# Tuning a minibinder against a RimI-like acetylase

The target is a ribosomal protein S18 acetylase RimI-like enzyme from Gammaproteobacteria.

Target sequence: MSELSFRPCRAQDADAAVPLIYSSGPGAFDYVFCDRSKQQARDFLHHAFVRGDSEFGYRQHIAAVIDGEVVAVGAVRNSNQNLRFTIAALRDIVRFYSPLAAARVVVRGLRTEMVISPPKKDAGVIYHLGVAEAIRGRGIGGALMAELLRRVQQHEFSVAALDVAATNPRAKALYERLGFTAQRTTQSSLRSAFGQVVDHTYMELPLATQLPE

Starting binder: GDYDTPENSEDNPEVRAALVEEGMELYREYLEAAMAESKRSRRAARGNDALEALVDAAYADVEEAKAVMAQLIKRLGTPGQYAKFLRQLARIRL

All structures and binding outcomes here are computed rather than measured, and may be mistaken.

## 1. Glu22→Met

Q: Does the Glu22→Met mutant outperform the starting binder, our first baseline?

A: No, it is predicted to underperform. Glu22, in the binder's first helix, forms a salt bridge with target Arg91. Losing that charge pair may explain the drop, but the mutant cannot be placed reliably on the target.

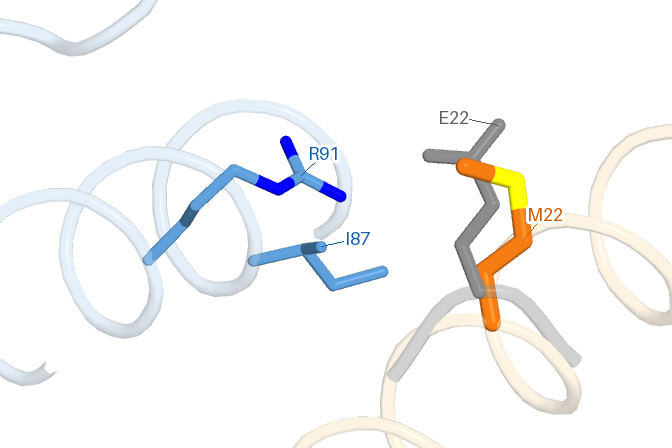
Glu22→Met beside target Ile87 and Arg91, with the old side chain gray, the new one orange and target residues blue. These views use one predicted model apiece and draw its polar contacts as dashes; the discussion ignores those that don't recur across predictions.

## 2. Ser38→Val/Ser41→Arg

Q: Might Ser38→Val/Ser41→Arg bind more poorly?

A: No, it is expected to bind far better and becomes the baseline. Neither first-helix position holds a steady target contact before or after. The binder shifts, gaining salt bridges from its Glu10 and Glu29 to target Arg84 and Arg95 while losing some second-helix packing. The benefit may be indirect, and neither change can take sole credit.

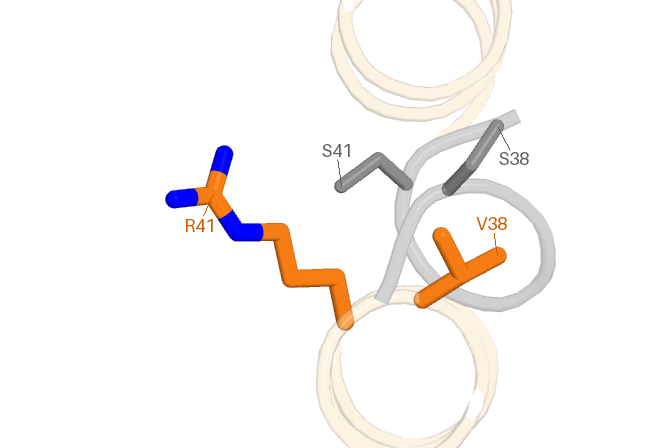
Ser38→Val/Ser41→Arg, with no target residue near enough to draw.

## 3. Glu10→Ile

Q: Does Glu10→Ile weaken binding?

A: Yes, predicted binding falls sharply. Glu10, in the binder's opening loop, hydrogen-bonds to the backbone of target Asn82, Leu83 and Arg84 and pairs with Arg84's charge. Isoleucine only rests against Leu83. Binder Tyr3, Ser9 and Asp11 also lose contacts, so the cost may reflect a wider loosening of the loop.

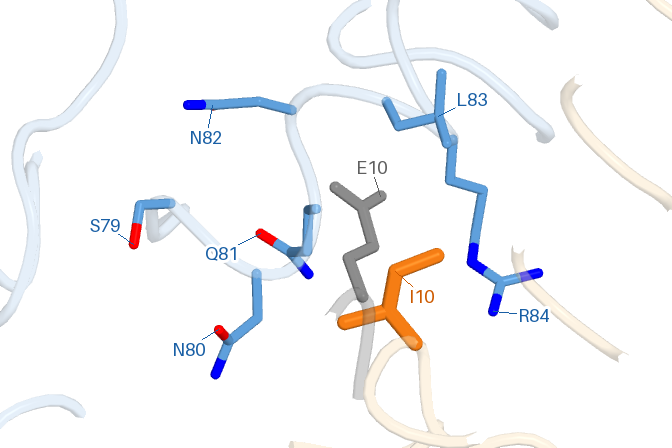
Glu10→Ile beside target Ser79 through Arg84.

## 4. Ala34→Ile

Q: How would Ala34→Ile change the interaction?

A: It is predicted to weaken it greatly. First-helix Ala34 sits against target Pro99, and isoleucine reaches Leu100 too. But the binder shifts, losing two hydrogen bonds and its salt bridge to target Arg95. The branched side chain may be too bulky here.

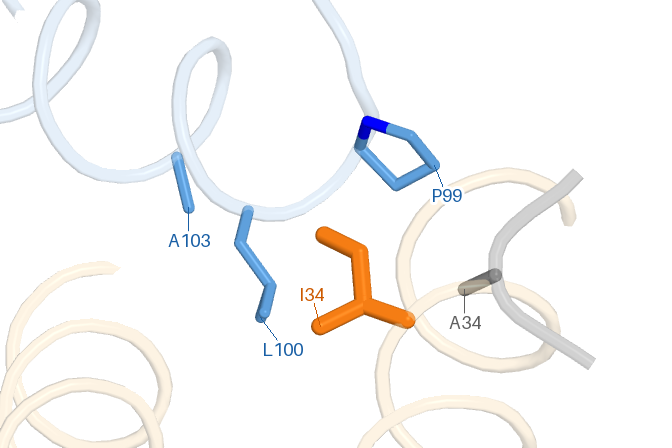
Ala34→Ile with target Pro99, Leu100 and Ala103.

## 5. Glu10→Tyr/Tyr30→His

Q: Which binds more strongly, Glu10→Tyr/Tyr30→His or the baseline?

A: The baseline, by prediction. Binder Tyr10 keeps only a contact with target Leu83, giving up glutamate's polar bonds. In the first helix, His30 preserves tyrosine's contacts with target Val94 and Pro99 and adds Ala102. The binder also moves, and the two effects cannot be separated.

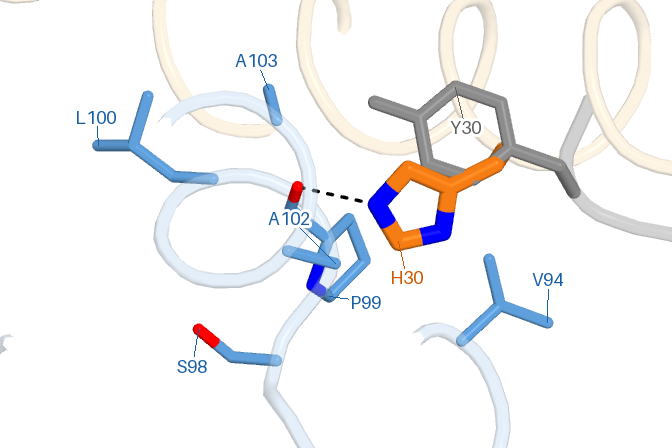
Tyr30→His near target Val94, Pro99 and Ala102.

## 6. Asp11→Lys/Met69→Ile

Q: Does Asp11→Lys/Met69→Ile disrupt association with the target?

A: No, modelled association is about the same, and the baseline stays. Binder loop position 11 trades a salt bridge with target Lys121 for contact with Asn80. Second-helix Ile69 keeps methionine's contact with target Val106 and adds Leu90. Loss and gain may cancel.

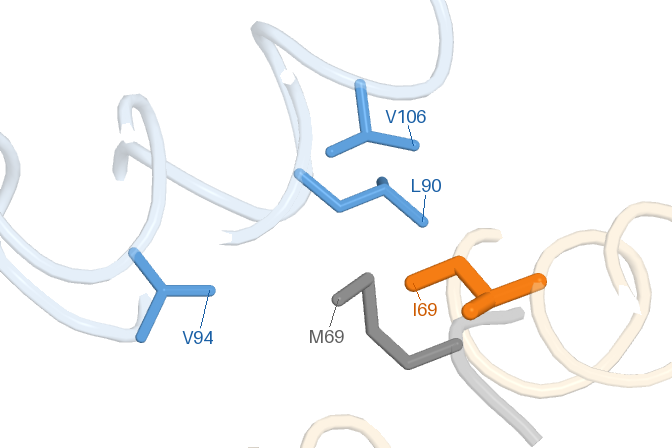
Met69→Ile with target Leu90, Val94 and Val106.

## 7. Leu19→Arg

Q: Is it fair to say Leu19→Arg outperforms the baseline?

A: No, its predicted binding is weaker. First-helix Leu19 lies against target Leu83 and Arg84. Arginine keeps both contacts but brings a positive charge close to Arg84, and the binder's loop loses several contacts. Repulsion is a plausible cause.

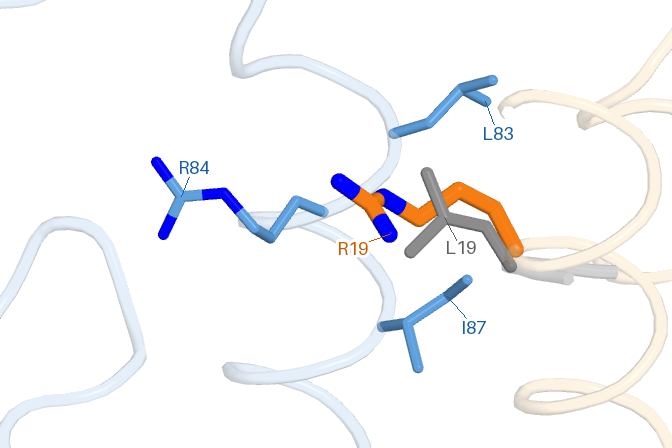
Leu19→Arg with target Leu83, Arg84 and Ile87.

## 8. Tyr30→Leu

Q: Should we expect poorer binding from Tyr30→Leu?

A: No, predicted binding improves, and this becomes the baseline. Leucine gives up the hydrogen bond to target Pro99's backbone, keeps the packing with Val94 and Pro99, and adds Ala102. The binder shifts, making new contacts with target Ile87, Pro99 and Leu100 while losing others. A smaller nonpolar side chain may settle more easily on this hydrophobic patch.

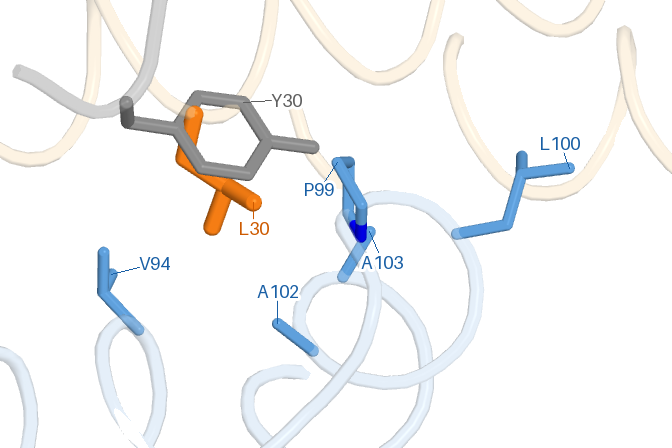
Tyr30→Leu near target Val94, Pro99 and Ala102.

## 9. Glu37→Trp

Q: Does Glu37→Trp weaken binding?

A: Yes, the computed loss is large. Both side chains at this first-helix position touch target Leu100, so the contacts do not explain the result.

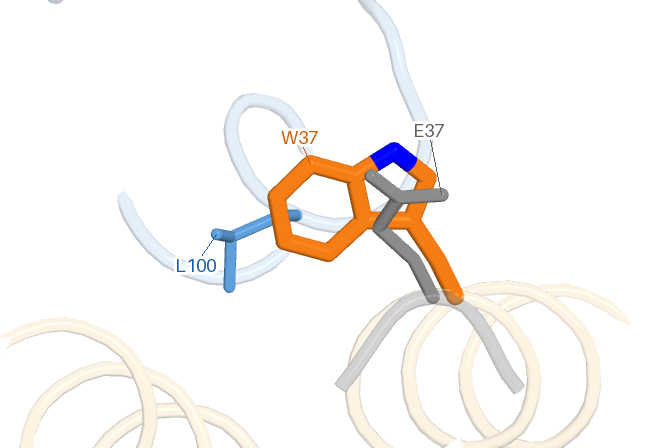
Glu37→Trp beside target Leu100.

## 10. Glu64→Trp/Ala65→Leu

Q: What would Glu64→Trp/Ala65→Leu do to the interaction?

A: Little, by prediction, so neither change is kept. In the second helix, Trp64 retains contact with target Val107 and adds Leu110 and Met114, but loses glutamate's salt bridge to Arg111. Binder Leu65 extends from target Ala103 to Val106 and Val107. Extra hydrophobic contact may simply offset the lost charge pair.

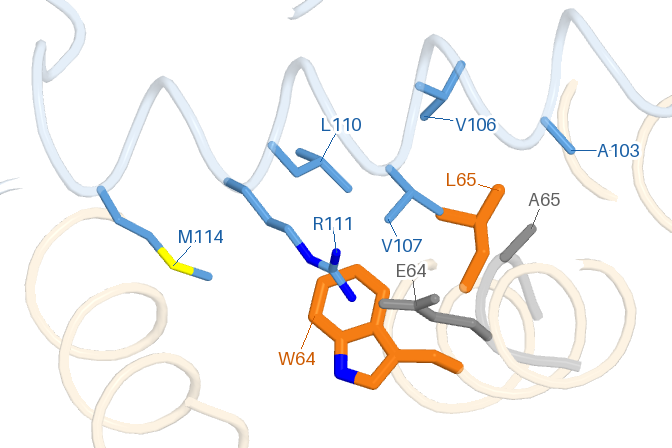
Glu64→Trp/Ala65→Leu with target Ala103, Val106, Val107, Leu110, Arg111 and Met114.

## 11. Gly23→Leu

Q: How does Gly23→Leu rank against the baseline?

A: The mutant is predicted to bind more strongly and becomes the baseline. First-helix Gly23 only grazes target Ile87 and Leu90, whereas leucine nestles against Thr86 and Ile87. It probably fills space that glycine leaves empty, and may also steady the helix.

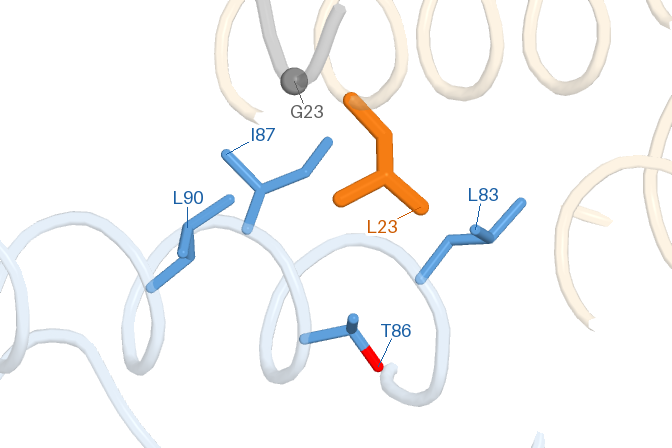
Gly23→Leu with target Leu83, Thr86, Ile87 and Leu90.

## 12. Asn8→Asp

Q: Does Asn8→Asp disrupt association?

A: No, predicted association is essentially unaffected, and the baseline stands. This binder loop position hydrogen-bonds to target Arg84 through its own backbone, which either residue can supply.

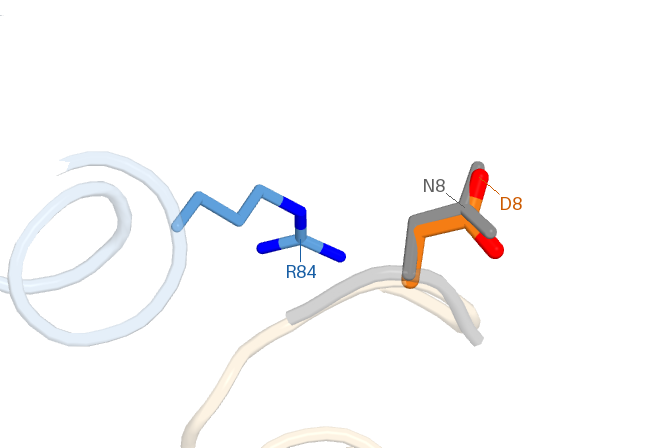
Asn8→Asp beside target Arg84.

## 13. Glu10→Phe

Q: Does Glu10→Phe outperform the baseline?

A: No, it is predicted to be on par and is not kept. Phenylalanine merely brushes target Ser79, losing glutamate's hydrogen bonds and salt bridge. Those bonds thus appear dispensable on this baseline. Perhaps the helix now carries more of the load, but the contacts do not settle why isoleucine fares so differently.

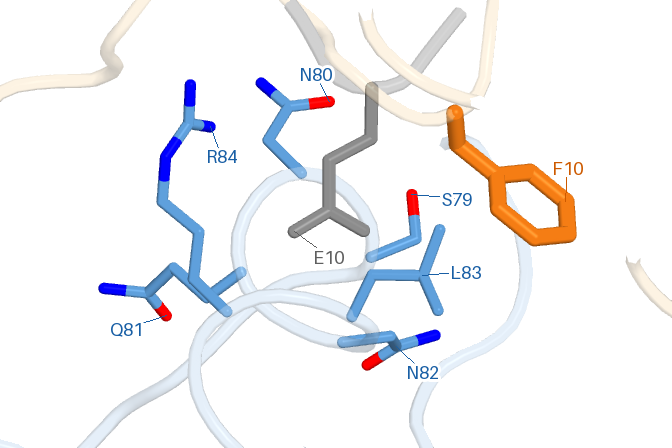
Glu10→Phe beside target Ser79 through Arg84.

## 14. Tyr3→Arg

Q: Might Tyr3→Arg bind more poorly?

A: No, similar binding is expected, so Tyr3 stays. This binder loop residue leans on target Arg84, while arginine scarcely reaches target Glu156. The tyrosine contact seems to contribute little.

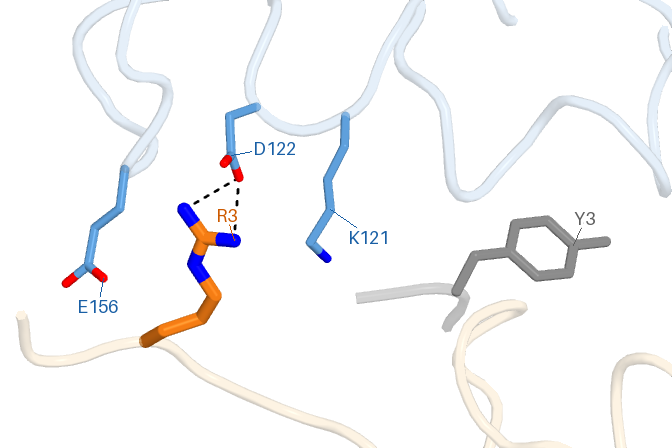
Tyr3→Arg near target Lys121, Asp122 and Glu156, with the old binder overlaid on the new pose.

## 15. Tyr3→Asp/Tyr27→Phe

Q: Does Tyr3→Asp/Tyr27→Phe weaken binding?

A: No, computed binding is much the same, and the baseline holds. Binder Asp3 exchanges packing against target Arg84 for a faint touch on Asn80. First-helix Phe27 keeps target Leu90 but loses Val106. Neither lost contact looks essential.

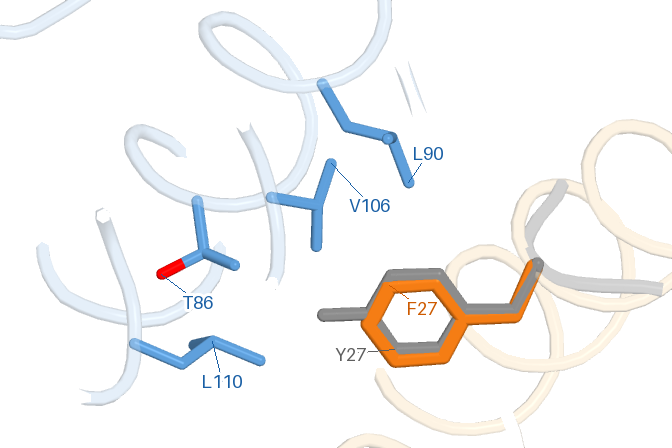
Tyr27→Phe with target Thr86, Leu90, Val106 and Leu110.

## 16. Asn8→Tyr

Q: How would Asn8→Tyr change the interaction?

A: It is predicted to make little difference and is not adopted. The binder's backbone hydrogen bond to target Arg84 survives again, suggesting that this side chain matters little.

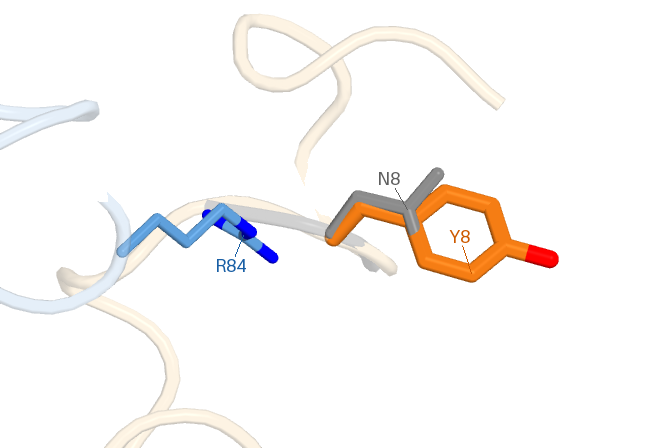
Asn8→Tyr beside target Arg84.

## What this target wants from a binder

The best design carries Gly23→Leu/Tyr30→Leu/Ser38→Val/Ser41→Arg. It is predicted to bind far better than the start, with a confidently modelled interface.

Final binder: GDYDTPENSEDNPEVRAALVEELMELYRELLEAAMAEVKRRRRAARGNDALEALVDAAYADVEEAKAVMAQLIKRLGTPGQYAKFLRQLARIRL

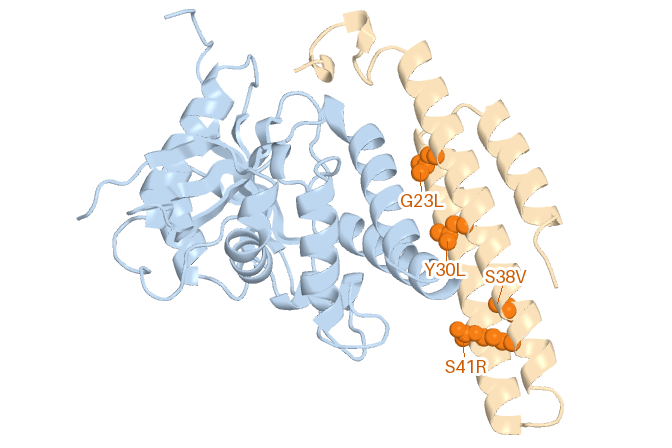
The final complex, with the target pale blue, the binder pale orange and side chains that differ from the start as orange spheres.

The predictions favor medium-sized hydrophobic side chains along the binder's first helix: Leu19 against target Leu83, Arg84 and Ile87; Leu23 against target Thr86 and Ile87; and Leu30 against target Val94, Pro99 and Ala102. They also favor binder Val38 and Arg41, tested only together, both of which end up against target Leu100. The second helix covers target Val106, Val107 and Leu110, where added bulk brings no clear gain.

Acidic binder residues meet the target's positive charges. Binder Glu22, paired with target Arg91, looks worth keeping. Binder Glu10 is the safer choice near target Arg84, although phenylalanine is tolerated on the final baseline. The salt bridges from binder Asp11 and Glu64 can be traded away in the double mutants tried, and binder positions 3 and 8 accept varied side chains.

In the binder, the predictions argue against arginine at 19, methionine at 22, isoleucine at 10 or 34, and tryptophan at 37.